# Tuning a nanobody against an S4 domain protein

The starting design was a 117-residue nanobody modelled against the strands and loops of an RNA-binding S4 domain-containing protein from Gammaproteobacteria. Every structure and effect on binding here is a computational prediction, not a measurement.

Target: MAQNTNVTITGEYIELNKLLKFESLVDSGGHAKQVIADGLVFVNGEVATQTRKKIINGDVVEFNGEYLRIHAN

Starting nanobody: QVQLQESGGGLVQPGGSLRLSCAASGSGLDIGNMGWYRQAPGKQRELVAAIDSGGNTNYADSVKGRFTISRDNAKNTVYLQMNSLKPEDTAVYYCTAFLFRTKDTYWGQGTQVTVSS

Folding the sequences together gives this model.
């Protein structure tokens, strides 16, 4: 069905734009900024409005049918 | 449990219109993002349109100006009005709903839309 990816972060958070780039959902930080600005990224079921939104343990990020589930060590 | 039921699919001529509906039923329904995805044979599933609980919408470039997503929060139902349909819109259309409580996205079983002369 949907592609679900578990993402483990080593700090308290990862910024939304960096998360999208690190998971290869976008080609660059500029691409990440553009898709966030276009309203194409959802965090916990609501549109994300901040390019550098802090994404923490338990968050679910959705972009283009890809679902990232965030886990902290 | 949450169940999603799509309706409104079918066969239509190019230039025609269809309206898809998807009702969510179950207990504990506090629904965030709702949306429509589609998958044509031999292609990957793609986002068509999405709408969050506050009414913010987004659309795939291929459907902008032709498709309109809306929702009725009281009925936990999302709609997709599809106008000016083209053969490339032929696909199975899937409804989605993100539940705040579980942080899971639930999918319907899909409804076929076929645009053919």
């Amino acid at each position: 069905m949907a592609q679900n990816t578990n993402v483990t972060i080593t700090g308290e958070y990862i910024e939304l734009n960096k998360l999208l780039k690190f998971e290869s959902l976008v080609d660059s930080g500029g691409h990440a900024k553009q898709v966030i600005a276009d309203g194409l990224v959802f965090v916990n079921g609501e549109v994300a409005t901040q390019t550098r939104k802090k994404i923490i343990n338990g968050d679910v990020v959705e972009f283009n049918g890809e679902y990232l589930r965030i886990h902290a060590n | 449990q949450v169940q999603l039921q799509e309706s409104g699919g079918g066969l239509v001529q190019p230039g025609g219109s269809l309206r898809l509906s998807c009702a969510a039923s179950g207990s504990g329904l506090d629904i965030g993002n709702m949306g429509w995805y589609r998958q044509a044979p031999g292609k990957q599933r793609e986002l068509v349109a999405a709408i969050d609980s506050g009414g913010n919408t987004n659309y795939a470039d291929s459907v902008k100006g032709r498709f309109t997503i809306s929702r009725d929060n009281a009925k936990n139902t999302v709609y997709l009005q599809m106008n000016s349909l083209k053969p490339e819109d032929t696909a199975v259309y899937y409804c989605t709903a993100f539940l705040f409580r579980t942080k899971d996205t639930y999918w319907g079983q899909g409804t076929q839309v076929t645009v053919s002369s």

Numbering runs sequentially along each chain, not by an antibody scheme. The binder's Asn33, in CDR1, lay against target Phe42 and Gly45, while CDR2 reached target Gly39, Leu40 and Val47. In CDR3, Phe98 and Phe100 covered the target's Asn44 to Glu46 loop, and Asp104 paired with target Arg69. Framework residues Tyr37 and Trp107 extended the interface.

## F98D+D104Y

With F98D+D104Y installed, the nanobody was predicted to be a far inferior binder. In CDR3, Phe98 had rested on target Asn44, Gly45 and Val60, and Asp104 had formed a salt bridge with target Arg69. The variant could not be placed reliably, so lost packing and charge pairing are only plausible causes.

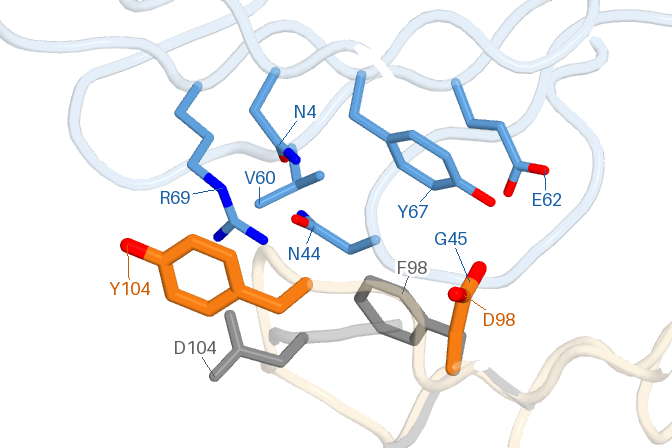
F98D+D104Y laid onto the earlier pose, with old side chains gray, new ones orange, and target residues, including Val60 and Arg69, blue. Here and below, any dashes link polar atoms that lie close in one sampled model; the text follows the consensus of the predictions, so the two can differ.

## G54K

Our model estimated that G54K boosted binding. Gly54 in CDR2 had no stable contact, whereas the lysine just reached target Glu46. Attraction between opposite charges may have helped, although the contact was light. This variant became the running best.

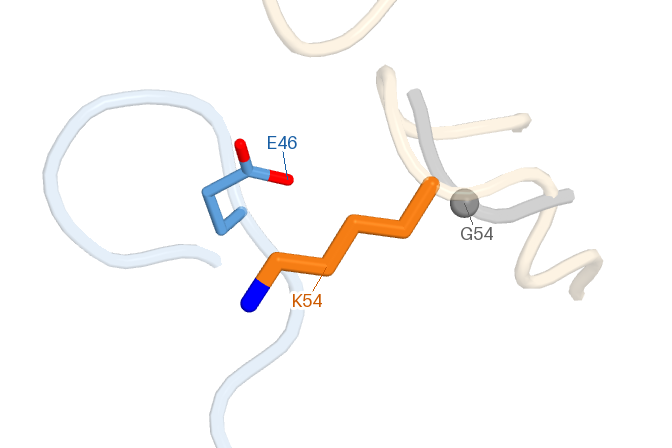
G54K beside target Glu46.

## D104E+T105G

Introducing D104E+T105G was predicted to raise binding. The longer acid at CDR3 position 104 kept the salt bridge to target Arg69. Gly105 gave up the threonine's packing against target Tyr67, which binder Phe98 now reached, so removing a side chain may have let the loop settle. Both mutations were carried forward, their separate effects unknown.

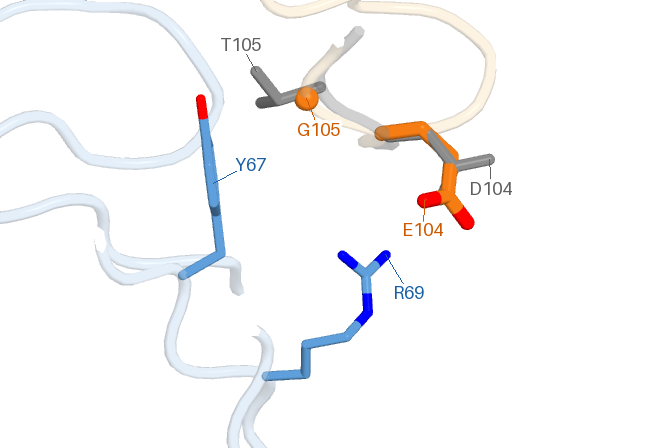
D104E+T105G with target Tyr67 and Arg69.

## D30N+N33L+D52N+N58Q

When the binder took on D30N+N33L+D52N+N58Q, its predicted engagement was severely impaired. Among these CDR1 and CDR2 residues, Asn33 had hydrogen-bonded to target Gly45 and Glu62, and Asn58 to target Gly39. Binder Asp52 had only grazed the surface, and Asp30 had no lasting contact. No dependable pose emerged to show which change mattered.

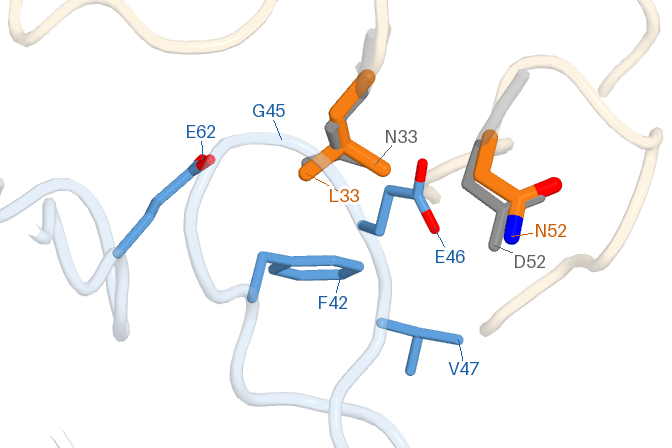
N33L and D52N laid onto the earlier pose, near target Phe42, Glu46 and Glu62.

## S53N+K54D+N58Q+F100K

Given S53N+K54D+N58Q+F100K, the nanobody was expected to bind worse. Binder Lys54, by now salt-bridged to target Glu46, became an acid that could repel it, and positions 53, 54 and 100 all lost contact. Binder Gln58 left target Gly39 for Phe42 and Val47. Any of these shifts could have contributed.

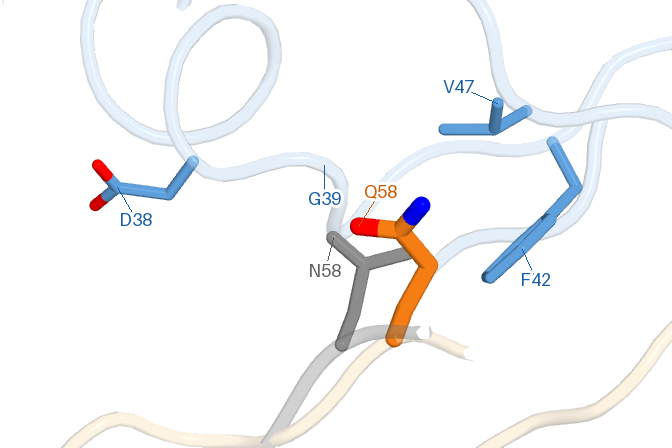
N58Q with target Gly39, Phe42 and Val47.

## N33L+N58R+E104K+G105T

Grafting N33L+N58R+E104K+G105T onto the running best loosened its modelled grip. Binder Lys104 lost the salt bridge to target Arg69, and Leu33 lost the hydrogen bond to target Glu62. Binder Arg58 bonded to the backbone of target Asp38 instead of Gly39, and Thr105 regained target Tyr67, apparently without compensating.

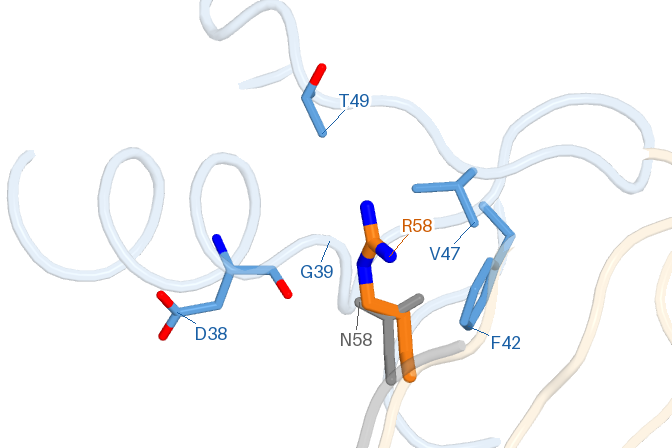
N58R with target Asp38, Gly39 and Val47.

## N58T

With N58T installed, the nanobody was predicted to be a superior binder. This CDR2 threonine kept the hydrogen bond to target Gly39's backbone and added packing against target Leu40. A hydroxyl and a methyl on one short side chain probably suit that partly polar, partly greasy spot. N58T joined the running best.

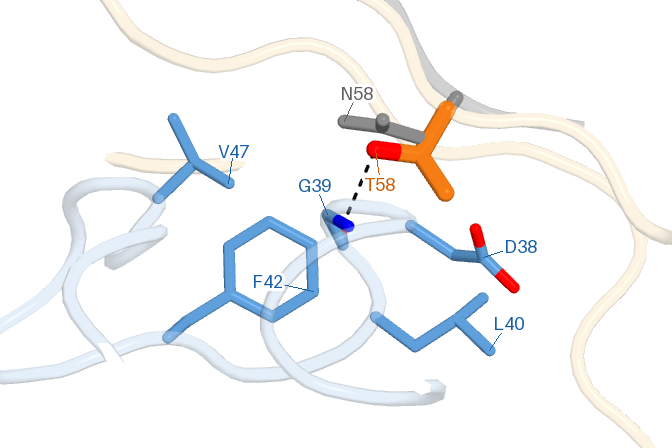
N58T with target Gly39 and Leu40.

## N33D

Our model estimated that N33D sharply diminished binding. The CDR1 aspartate still lay against target Phe42 and Gly45, but the hydrogen bond to target Glu62 gave way to a close approach of negative charges. Since asparagine and aspartate are nearly the same shape, repulsion is the likeliest explanation.

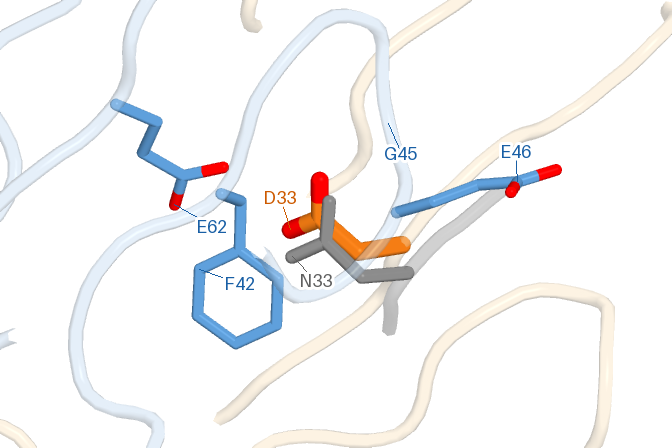
N33D with target Phe42, Gly45 and Glu62.

## F100Y

Introducing F100Y was predicted to lower binding. Phe100 in CDR3 had covered target Asn44, Gly45 and Glu46, while tyrosine held only Glu46. Binder Trp107 also lost its hydrogen bond to target Tyr67. The added hydroxyl may have been awkward to accommodate against this loop.

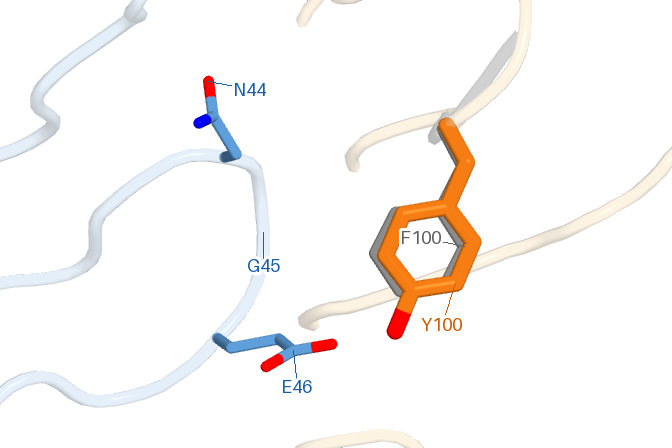
F100Y with target Asn44, Gly45 and Glu46.

## G32P+D52N+T58Q+F100L

Once the binder took on G32P+D52N+T58Q+F100L, its computed engagement was greatly impaired. In CDR2, Asn52 lost the hydrogen bond to target Val47's backbone, and Gln58 lost the one to target Gly39. Binder Leu100 made only light contact. Proline may also have distorted CDR1, since neighbouring Asn33 stopped packing against target Phe42 and Gly45.

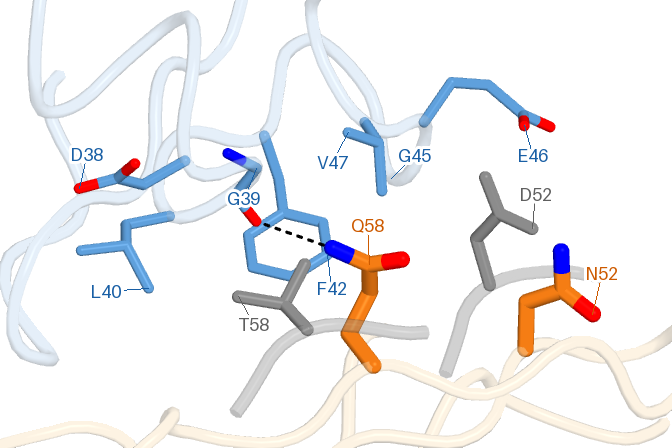
T58Q and D52N with target Gly39, Leu40 and Val47.

## F100L

Given F100L alone, the nanobody was expected to bind about as well as before. Leucine merely brushed target Asn44 and Gly45, and binder Glu104 lost its salt bridge to target Arg69. The aromatic ring thus seemed dispensable, so reduced packing alone cannot explain the tyrosine result. The running best kept Phe100.

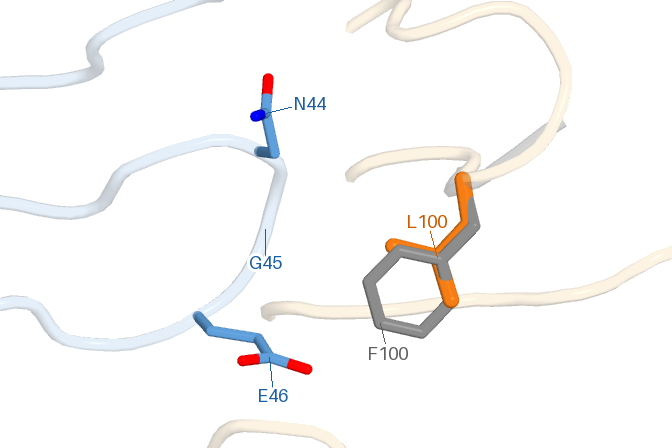
F100L with target Asn44, Gly45 and Glu46.

## A50W+F100I

Grafting on A50W+F100I weakened the predicted grip. Ala50 in CDR2 had touched target Phe42, and tryptophan also reached target Gly39 and Val47. However, binder Asp52 and Asn56 lost their hold on Val47, suggesting that the large ring displaced its neighbours. Binder Ile100 only skimmed target Asn44.

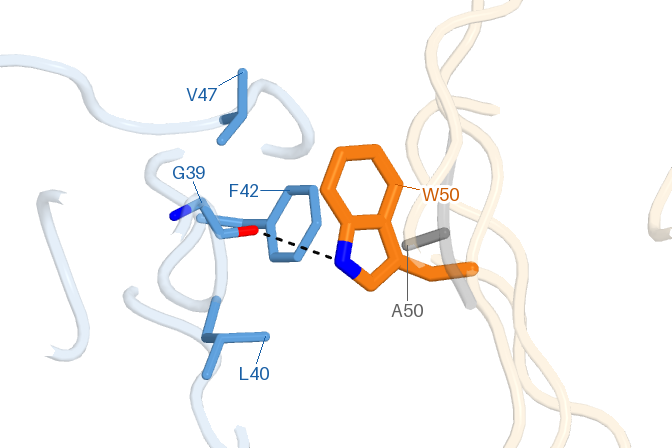
A50W with target Gly39, Phe42 and Val47.

## S53Q+G105L

With S53Q+G105L installed, the design was predicted to be a much poorer binder. Gln53 in CDR2 lost the serine's hydrogen bond to target Glu46. In CDR3, Leu105 pressed against target Glu62 and Tyr67, and Tyr67 bonded to the loop's backbone instead of binder Trp107. The extra bulk may have forced a less favorable arrangement.

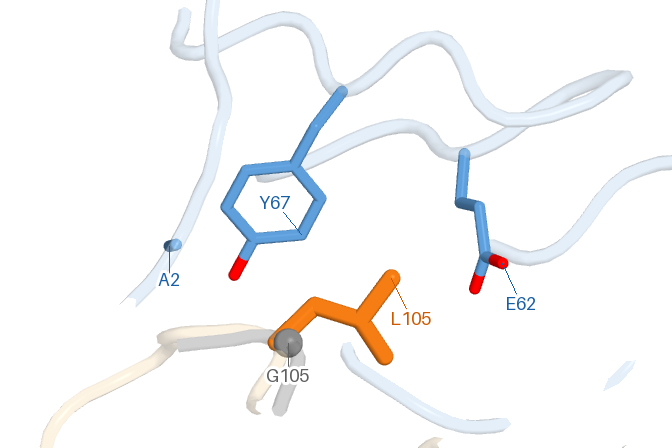
G105L with target Ala2, Glu62 and Tyr67.

## F98Y

Our model estimated that F98Y left binding essentially unchanged. Tyrosine met the same target residues as phenylalanine: Asn44, Gly45, Val60 and Tyr67. This CDR3 site apparently had room for a hydroxyl but little use for one, and Phe98 stayed.

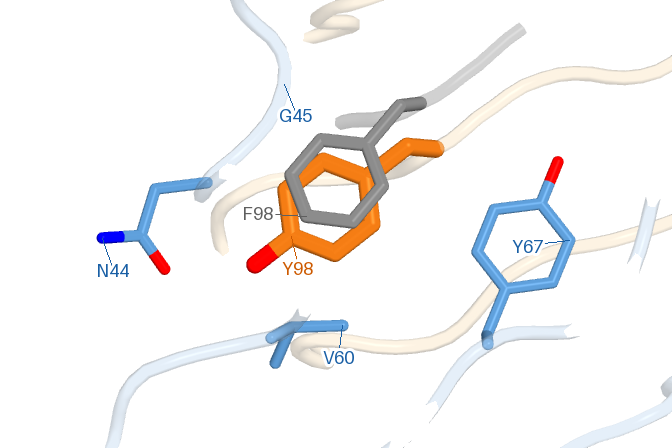
F98Y with target Asn44, Gly45, Val60 and Tyr67.

## N33L+S53N+L99D+F100L

Introducing N33L+S53N+L99D+F100L was predicted to raise binding. Binder Leu33 gave up the hydrogen bond to target Glu62 but kept the backbone bond to Gly45 and offered Phe42 a nonpolar partner. Binder Asn53 and Leu100 made only glancing contacts, and position 99 still had no steady partner.

Around target Glu46, binder Ser53's hydrogen bond disappeared, Lys54 formed a salt bridge, and Asp52's charge was no longer close. Better charge pairing may have helped, but no single mutation can be credited. All four were carried forward.

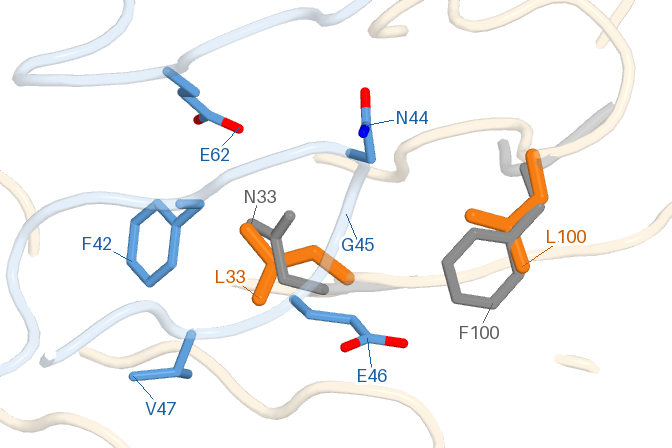
N33L and F100L with target Phe42, Asn44, Gly45 and Glu62.

## D52T+N53L

When the binder took on D52T+N53L, its modelled engagement fell steeply. Thr52 lost the aspartate's hydrogen bond to target Val47, and Leu53 found no stable contact. Binder Lys54's salt bridge and Leu33's backbone bond vanished too, suggesting that this stretch of CDR2 helps position its surroundings.

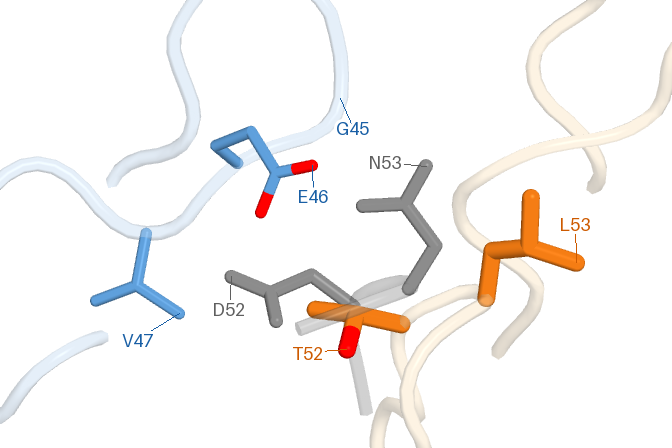
D52T+N53L with target Gly45, Glu46 and Val47.

## L33F+G105A

Given L33F+G105A, the nanobody was expected to bind far worse. Phe33 kept the leucine's contacts and extended to target Glu62 and Tyr67. Binder Ala105 also leaned on Tyr67, while Trp107 lost its hold on target Gly65 and Tyr67. Crowding from either larger side chain is a plausible cause.

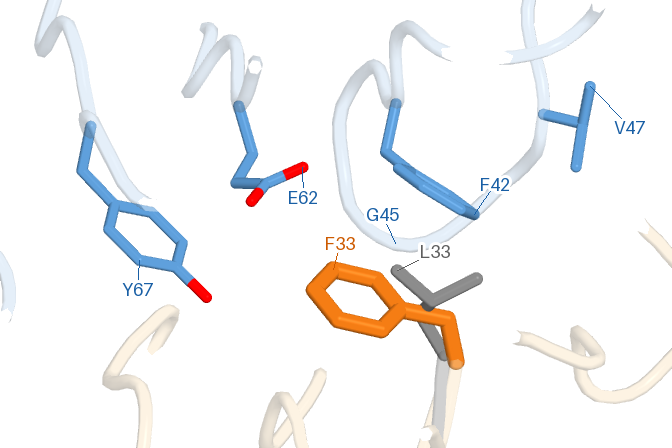
L33F with target Phe42, Glu62 and Tyr67.

## D52K+K54D+N56S+T58Q

Grafting D52K+K54D+N56S+T58Q onto the running best loosened its predicted grip. Within CDR2, Lys52 took over the salt bridge to target Glu46, but Asp54 and Ser56 fell out of contact. Binder Gln58 moved to target Phe42 and Val47. Keeping the charge pair apparently could not offset losses that included the hydrogen bonds to target Val47 and Gly39.

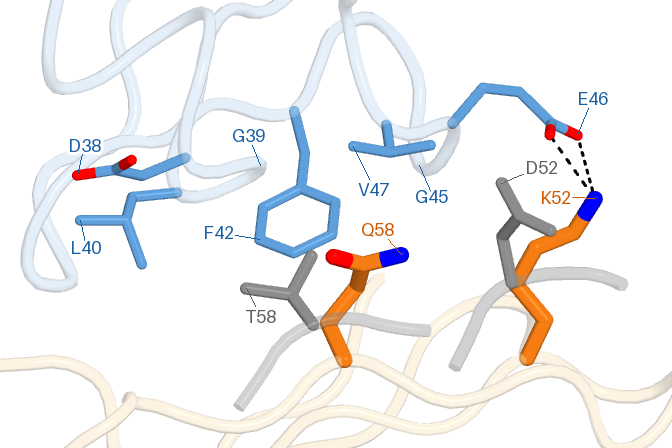
T58Q and D52K with target Gly39, Phe42, Glu46 and Val47.

## The final design

The overall best combined N33L+S53N+G54K+N58T+L99D+F100L+D104E+T105G. It had a confidently modelled interface and was predicted to bind far better than the start.

Final nanobody: QVQLQESGGGLVQPGGSLRLSCAASGSGLDIGLMGWYRQAPGKQRELVAAIDNKGNTTYADSVKGRFTISRDNAKNTVYLQMNSLKPEDTAVYYCTAFDLRTKEGYWGQGTQVTVSS

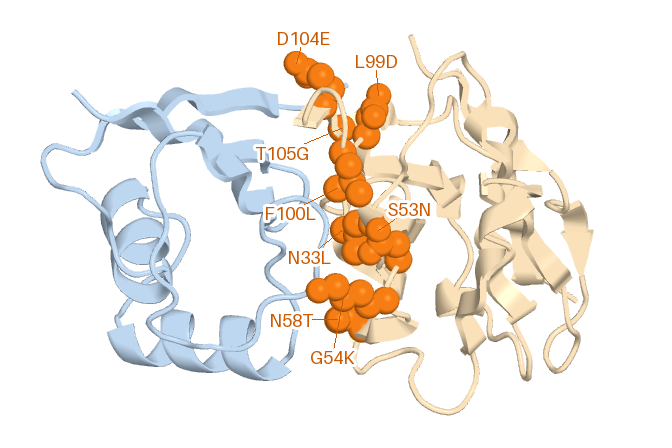
The final complex, with the target pale blue, the binder pale orange, and side chains that differ from the start as orange spheres.

## What this target wants

At the centre, the predictions favor a medium-sized, uncharged residue at binder position 33, against target Phe42 and Gly45. An aromatic ring at 98, phenylalanine or tyrosine, covers target Val60 and Tyr67. Framework Tyr37 and Trp107 add hydrogen bonds to target Glu62 and Tyr67, respectively, though neither was varied.

In CDR2, they favor Lys54 near target Glu46 and Thr58 against target Gly39 and Leu40, the only gains traced to single mutations. Evidence from combined mutations also supports binder Asp52 for target Val47's backbone, an acid at 104 facing target Arg69, and the small Ala50 and Gly105. Position 100 accepts phenylalanine or leucine.

The predictions argue against aspartate at binder position 33 and tyrosine at 100. Less directly, they disfavor an acid at 54, glutamine at 58, and bulky side chains at 33, 50 or 105, where variants gained local contacts but lost others nearby.